The starting design is an antibody Fv modelled against an Hsp20/alpha crystallin family protein from Euryarchaeota, where it lies across several strands and their neighbouring loops.

Target sequence: MIRRYYIITRDANHSFKENYWHINYCSCNNVEPLTEFNETKESLIATLDMPCVEKEKIEVTSEEKFIRVFAPTTKGFCFKRDINLPFSTYPEKVHATFKKGILVIEIPKKIKHFKVEIK

Starting design: VH: QVQLVQSGAEVKKPGASVKVSCKASGYTFTNYFINWMRQAPGQGLEWMGWIRVFYGTPTYADKFQGRVTFTLDTSISTAYMELSRLRSDDTAVYYCARDILGGLSGLAYWGQGTLVTVSS VL: DVVMTQSPLSLPVTLGQPASISCRSSQSLQLFPNFYSLHWYLQKPGQSPQLLIYLASNRFSGVPDRFSGSGSGTDFTLKISRVEAEDVGVYYCMQSLEFPDTFGQGTKLEIK

Folding the sequences together gives this model.
Amino acid sequence: MIRRYYIITRDANHSFKENYWHINYCSCNNVEPLTEFNETKESLIATLDMPCVEKEKIEVTSEEKFIRVFAPTTKGFCFKRDINLPFSTYPEKVHATFKKGILVIEIPKKIKHFKVEIK
Amino acid sequence: QVQLVQSGAEVKKPGASVKVSCKASGYTFTNYFINWMRQAPGQGLEWMGWIRVFYGTPTYADKFQGRVTFTLDTSISTAYMELSRLRSDDTAVYYCARDILGGLSGLAYWGQGTLVTVSS
Amino acid sequence: DVVMTQSPLSLPVTLGQPASISCRSSQSLQLFPNFYSLHWYLQKPGQSPQLLIYLASNRFSGVPDRFSGSGSGTDFTLKISRVEAEDVGVYYCMQSLEFPDTFGQGTKLEIK
């Protein structure tokens, strides 16, 4: 079951206008993509809306409590999102899929609560 | 509560254009996509495309490419769909709908629909 | 385009009895393990479609628990454990994994 967590937004329209004027310098102003988090029992699902990005240029790195997403766009700016996790993950088990300009990251939770039977 | 309220029914002649509005309320308009669908009388649903409201960038289904334009007025939380060079087979109810999350999930909230009738 | 095929197209059901609707896609709808971009809608007579099930198996807020979704890959099922009069209408499955988003043909549920 997927449960909605919260939405983080930025003024991307303002950033887009400014970034157009700097395209010719081969530098990227970093823009935070529209991001949504949904928590399941076993995972946190991060959904990042990143139009104008080539799948092959997306970089996703994972640490035990941290995820970084970076992707240059064809419009002269870069998407960047740093995610500080409220739990530990297994970095090698983080899964990412990119479809329709949307990056979806499944971030498994490392430790679960177990009830111990009393004998 | 989330609401999408569409403009009223329209009657058009072949060759004309129509512009349907979809006013959103009850949520942060820029945080979600607006999808457009249509349904011809007695027929199923057809996806026409979407607009990523946050970035203002539309994507159109190939069938409508060149005839449809999606636009926004974020100051009044309103999305627009304009279909040009109308023909009789464009007679349909047109719907706007908001996604539930991320654009790869279901369409949670739908407008009431706008009937567009194209008659000679 | 991803083709969505529903079965049956017409479904007469006795009140209080279960109902089952099948949806098959022309390609896998897997987004990642255990997640499929397949959704179910009900369009009651004279109304806009309403979301029932998203991502194959998740009930949308306010949807009665007699509705359930299951399936994987290319084969998906919507089940109604006990049909009520208010369940009358046309049911659509929809995929949203690939452009363009596509719907099944619809299944008209009627009380017999």
């Amino acid at each position: 079951m997927i449960r909605r967590y919260y939405i983080i937004t930025r003024d991307a329209n303002h950033s887009f206008k400014e970034n157009y004027w700097h395209i010719n310098y081969c530098s990227c102003n970093n823009v935070e993509p529209l991001t949504e988090f949904n928590e399941t029992k076993e995972s946190l699902i991060a959904t990042l809306d990143m139009p104008c990005v080539e799948k092959e240029k997306i970089e996703v790195t994972s640490e035990e409590k941290f995820i970084r997403v970076f992707a240059p766009t064809t419009k002269g700016f870069c998407f960047k999102r740093d995610i500080n996790l409220p739990f530990s993950t297994y970095p090698e088990k983080v899964h990412a899929t990119f479809k329709k300009g949307i990056l979806v990251i499944e971030i498994p939770k490392k430790i679960k609560h177990f009830k111990v039977e009393i004998k | 509560q989330v609401q999408l309220v569409q403009s009223g029914a329209e009657v058009k002649k072949p060759g004309a254009s129509v512009k349907v509005s979809c006013k959103a309320s009850g949520y942060t308009f820029t945080n979600y996509f607006i999808n457009w669908m249509r349904q011809a009388p007695g027929q199923g649903l057809e996806w026409m495309g979407w607009i990523r409201v946050f970035y203002g960038t539309p994507t159109y289904a190939d069938k409508f490419q060149g005839r449809v334009t999606f636009t926004l007025d974020t100051s009044i939380s309103t999305a627009y769909m304009e279909l040009s060079r109308l023909r009789s087979d464009d007679t349909a109810v047109y719907y706007c709908a908001r996604d539930i999350l991320g654009g790869l999930s279901g369409l949670a909230y739908w407008g009431q629909g706008t009937l567009v009738t194209v008659s000679s | 385009d991803v083709v969505m095929t529903q079965s049956p197209l017409s479904l007469p059901v006795t009140l209080g009895q279960p109902a089952s609707i099948s949806c098959r896609s022309s390609q896998s709808l897997q987004l990642f393990p255990n997640f499929y971009s397949l959704h179910w809608y009900l369009q009651k007579p004279g109304q806009s479609p309403q979301l029932l099930i998203y991502l194959a198996s998740n009930r949308f807020s306010g949807v009665p628990d007699r509705f359930s979704g299951s399936g994987s890959g290319t084969d998906f099922t919507l089940k109604i454990s006990r049909v009520e009069a208010e369940d009358v209408g046309v049911y659509y499955c929809m995929q949203s994994l690939e452009f363009p988003d596509t719907f099944g043909q619809g299944t008209k549920l009627e009380i017999k």

Binder residues are labelled heavy or light, all others belong to the target, and numbering is sequential along each chain. Heavy Arg52 and Tyr55 meet the target around Asp49 and Pro51. Light Glu98 and Asp101 form salt bridges with Lys99 and Lys100, respectively, while the first light-chain loop covers Ile45 and Val104. Every structure and every effect on binding here is computed rather than measured. Each mutant is built on and compared with the best design so far, called the reference.

The first mutant carries light F32L, replacing a phenylalanine that rests against His95, Val104 and Glu106. Predicted affinity increases relative to the starting design. The leucine keeps those partners and also reaches Ile45, perhaps fitting this partly hydrophobic surface more closely. This mutant becomes the reference.

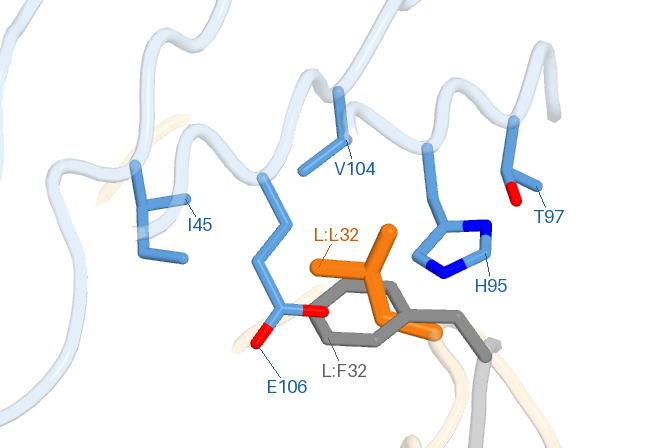
Light F32L, with the old side chain in gray, the new one in orange, and target Ile45, His95, Thr97, Val104 and Glu106 in blue. In every panel, a dashed line is a polar contact in that particular model; the description keeps to bonds found in a majority of the models.

Light F99Y adds a hydroxyl to a ring that lies against Lys100. The modelled interface is plausibly as stable as before. Tyrosine touches the same lysine, suggesting that the shared ring does the work. The edit is set aside.

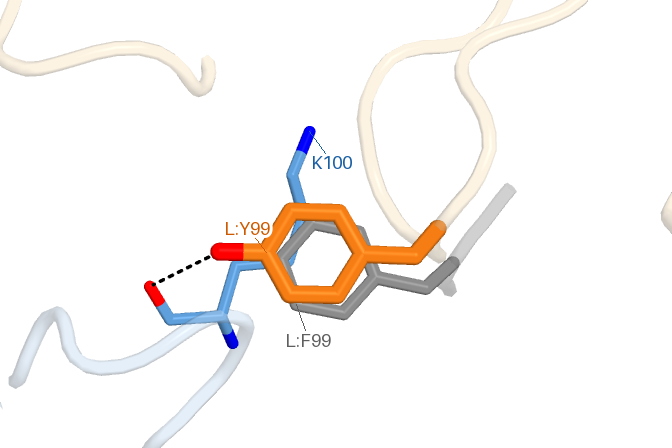
Light F99Y beside target Lys100.

The next mutant combines heavy T30L and T57I. Heavy Thr30 only grazes Leu34, and heavy Thr57 has no consistent partner. Introducing the pair is predicted to raise binding. Heavy Leu30 still just brushes Leu34, but heavy Ile57 now rests on Pro51, and light Leu32 picks up Thr97. The nonpolar contact with proline is a plausible contributor, though neither edit is tested alone. Both enter the reference.

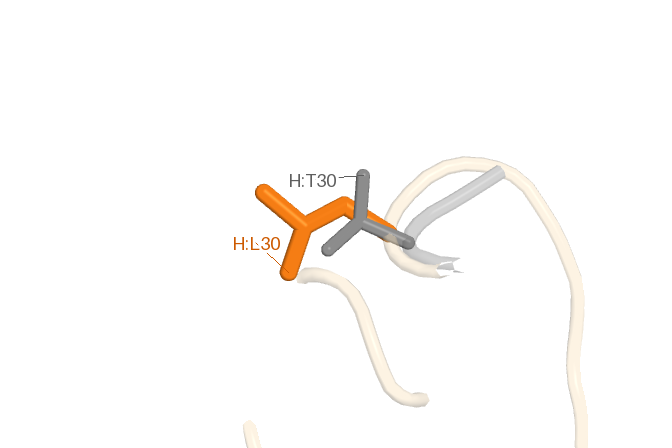
Heavy T30L, with no target residue close enough to be drawn.

Light L32Y comes together with light F99Y. In the current reference, light Leu32 touches His95, Thr97, Val104 and Glu106, and light Phe99 touches Lys100. The computed effect on binding is essentially nothing. Light Tyr32 contacts Ile45, Val104 and Glu106, and light Tyr99 hydrogen-bonds to the Lys100 backbone. Light Leu31 trades packing against Thr97 for a backbone hydrogen bond, while light Phe35 loses Ile45. Gains and losses may cancel, and neither edit is kept.

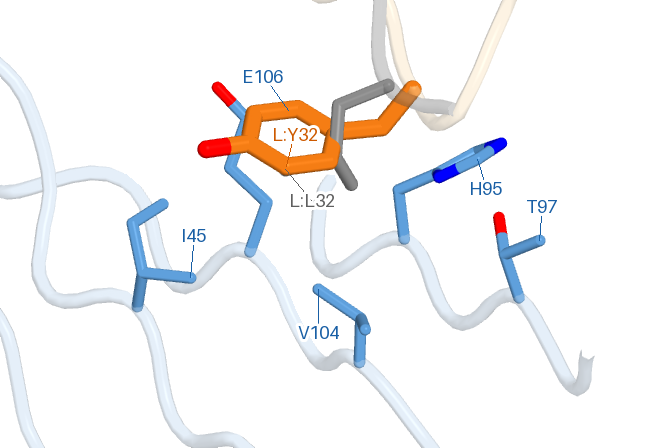
Light L32Y, with the old binder laid onto the new pose, near target Ile45, His95, Thr97, Val104 and Glu106.

Light L32I swaps that same leucine, on the patch around Val104, for its isomer. With isoleucine in place, the binder is predicted to match the reference. The new side chain meets Ile45, Val104 and Glu106, but not His95 or Thr97. The patch seems to accept several shapes, so size alone does not explain leucine's earlier advantage. Leucine stays.

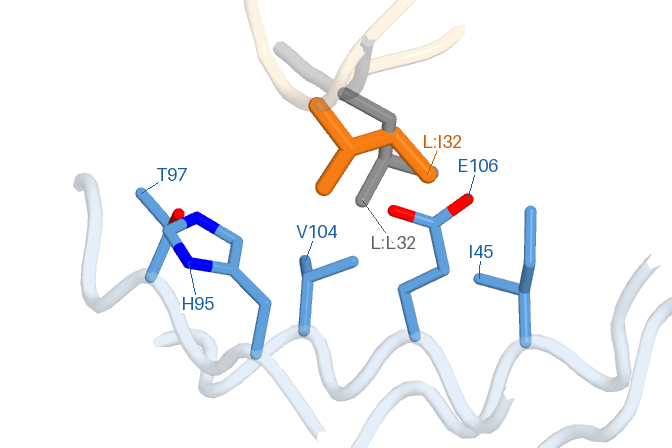
Light L32I, with the old binder laid onto the new pose, near target Ile45, His95, Thr97, Val104 and Glu106.

Heavy R52I replaces an arginine that forms a salt bridge with Asp49, leans on Pro51 and hydrogen-bonds to the Lys100 backbone. Predicted affinity falls far below that of the reference. Isoleucine retains only Pro51. Elsewhere, heavy Tyr55 loses its packing against Leu34 and light Leu32 loses Thr97, although heavy Gly103 and light Leu31 gain backbone hydrogen bonds. The likely cost is the missing charge and reach, which a branched hydrocarbon cannot supply. Arginine is retained.

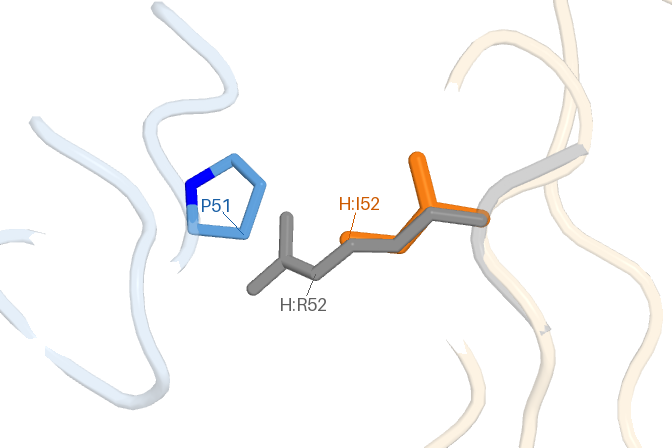
Heavy R52I beside target Pro51, with the old binder laid onto the new pose.

Heavy F54L and light F35W change phenylalanines that sit against Leu34 and Ile45, respectively. In the model, the resulting interface is about as stable as before. Heavy Leu54 keeps Leu34, and light Trp35 spans Ile45 and Thr40, while heavy Tyr55 stops packing against Leu34. Both sites appear to tolerate another hydrophobic residue, at least in combination. The reference is unchanged.

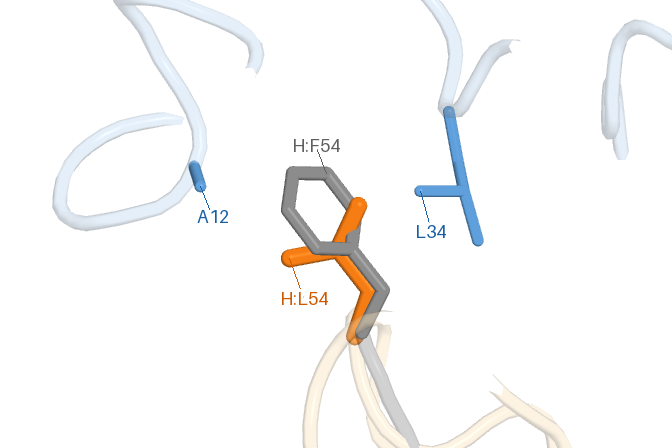
Heavy F54L near target Ala12 and Leu34, with the old binder laid onto the new pose.

Heavy L101G removes a side chain in the third heavy-chain loop that contacts Glu36 and Asn38. This edit is expected to raise binding. Glycine itself only skims Arg4 and Glu36, and light Leu32 shifts from Thr97 to Ile45. Direct contacts do not explain the gain. A bulky nonpolar group may suit these polar neighbours poorly, or glycine may let the loop settle more comfortably. The edit is carried forward.

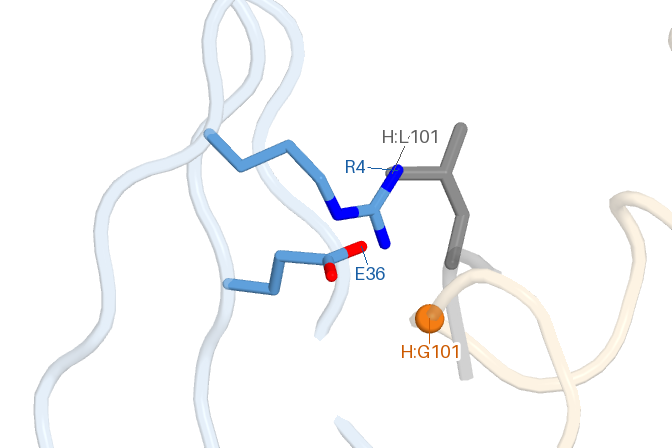
Heavy L101G near target Arg4 and Glu36, with the old binder laid onto the new pose.

Heavy L30D is paired with heavy F33Y. The leucine brushes Leu34, while the phenylalanine lies against Asp49 and Ile102. Together they do essentially nothing to predicted binding. Heavy Asp30 just reaches Lys17, and heavy Tyr33 gains a hydrogen bond to Asp49 but gives up Ile102. A hydrogen bond from the heavy Ile100 backbone to Arg4 also disappears. The new bond may merely offset these losses, and neither edit is adopted.

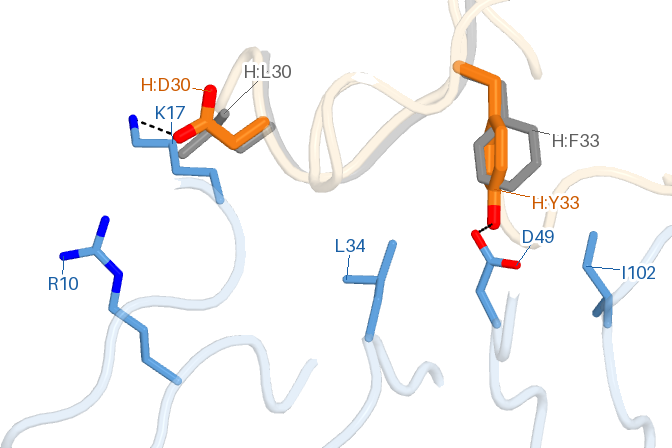
Heavy F33Y and L30D with target Arg10, Lys17, Leu34, Asp49 and Ile102.

Another mutant joins heavy Y55G with light F35R. The tyrosine hydrogen-bonds to the backbones of Leu34 and Asp49 and nestles against Asp49, Pro51 and Phe79. The phenylalanine touches Ile2 and Ile45. With both edits in place, the binder is predicted to underperform the reference. Heavy Gly55 makes no lasting contact, light Arg35 keeps only Ile45, and heavy Phe54 loses Leu34. Removing the tyrosine probably hurts, but so might placing a charge on a nonpolar patch, and the two effects cannot be separated. Both edits are dropped.

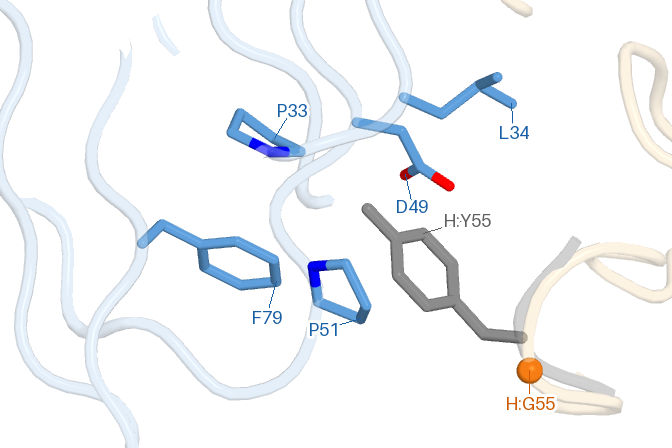
Heavy Y55G with target Pro33, Leu34, Asp49, Pro51 and Phe79.

Light P33N replaces a proline resting on His95. Computed affinity matches that of the reference. Asparagine makes only glancing contact with His95 and Glu106, and the bond from heavy Ile100 to Arg4 is again absent. Neither that bond nor the proline's packing seems essential. The reference stands.

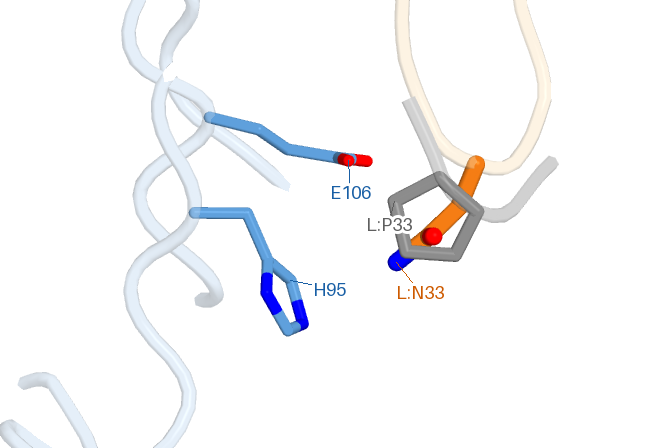
Light P33N beside target His95 and Glu106.

Heavy G101F puts an aromatic ring where glycine skims Arg4 and Glu36. The modelled interface is plausibly less stable. Phenylalanine contacts Glu36, Asn38 and Thr47, while heavy Ile100 loses its bond to Arg4. As with leucine, hydrophobic bulk seems ill suited to this polar spot, even though it touches more of the target. Glycine stays.

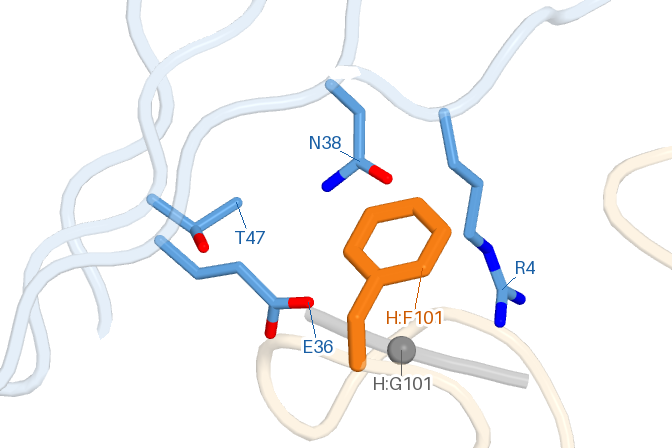
Heavy G101F with target Arg4, Glu36, Asn38 and Thr47.

Heavy R52S puts a small polar residue in place of the arginine that engages Asp49, Pro51 and the Lys100 backbone. Introducing it is predicted to lower binding. Serine hydrogen-bonds to Asp49 but reaches neither of the other partners. A neutral hydrogen bond apparently cannot replace arginine's charge and length, and the edit is discarded.

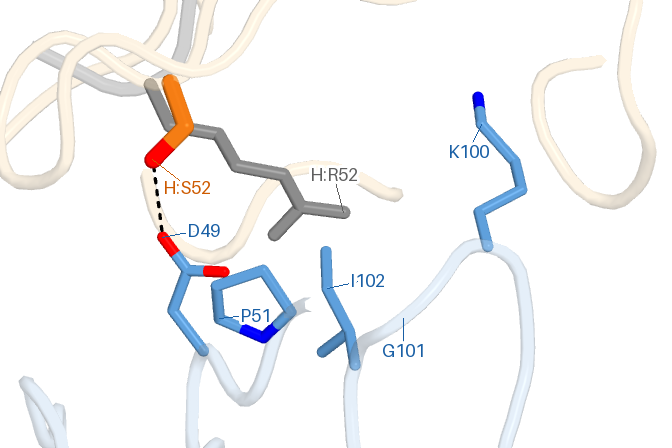
Heavy R52S with target Asp49, Pro51, Lys100, Gly101 and Ile102.

Heavy L30F enlarges the leucine that grazes Leu34. The expected effect on binding is essentially nil. Phenylalanine only brushes Phe16 and Leu34, consistent with a tolerant position at the rim of the interface. Leucine is retained.

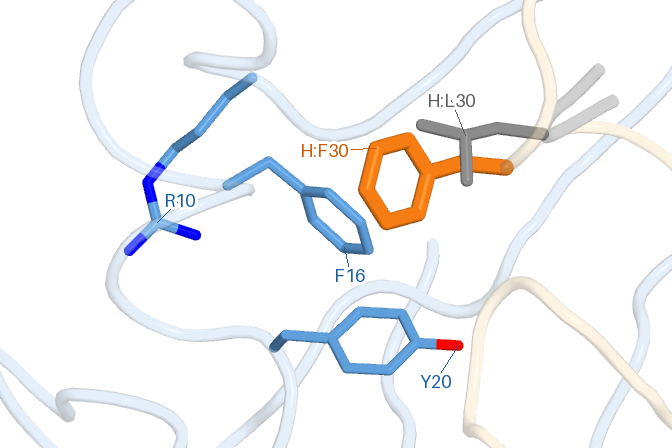
Heavy L30F with target Arg10, Phe16 and Tyr20.

The best design overall carries light F32L with heavy T30L, T57I and L101G. Its predicted binding is far better than that of the start, and its interface is modelled with confidence.

Final design: VH: QVQLVQSGAEVKKPGASVKVSCKASGYTFLNYFINWMRQAPGQGLEWMGWIRVFYGIPTYADKFQGRVTFTLDTSISTAYMELSRLRSDDTAVYYCARDIGGGLSGLAYWGQGTLVTVSS VL: DVVMTQSPLSLPVTLGQPASISCRSSQSLQLLPNFYSLHWYLQKPGQSPQLLIYLASNRFSGVPDRFSGSGSGTDFTLKISRVEAEDVGVYYCMQSLEFPDTFGQGTKLEIK

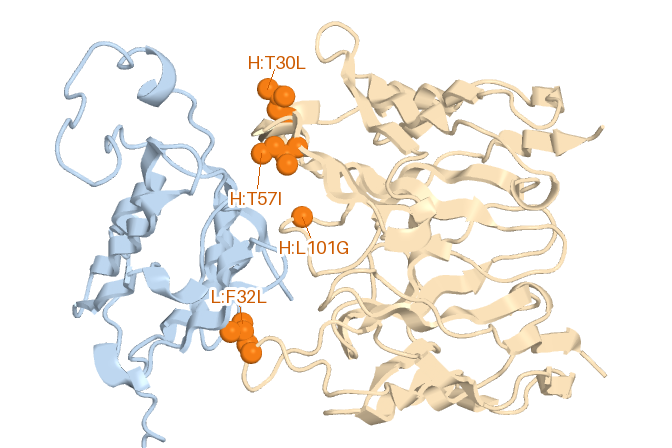
The whole final complex, with the target in pale blue, the binder in pale orange, and side chains that differ from the start as orange spheres.

Against this target, the predictions favor a long, positively charged arginine at heavy 52, linking Asp49 to the Lys100 backbone. They also support tyrosine at heavy 55 and isoleucine at heavy 57 around Pro51, though that evidence comes from paired edits. Glycine is preferred at heavy 101. At light 32, leucine suits the Ile45 and Val104 patch, and isoleucine serves about equally. Light Glu98 and Asp101 still pair with Lys99 and Lys100 in the final design, but their contribution is untested. Heavy 30 and light 33 and 99 appear to leave room for variation. The changes to avoid are a shorter, uncharged residue at heavy 52, hydrophobic bulk at heavy 101, and removing the ring at heavy 55 while adding a charge at light 35.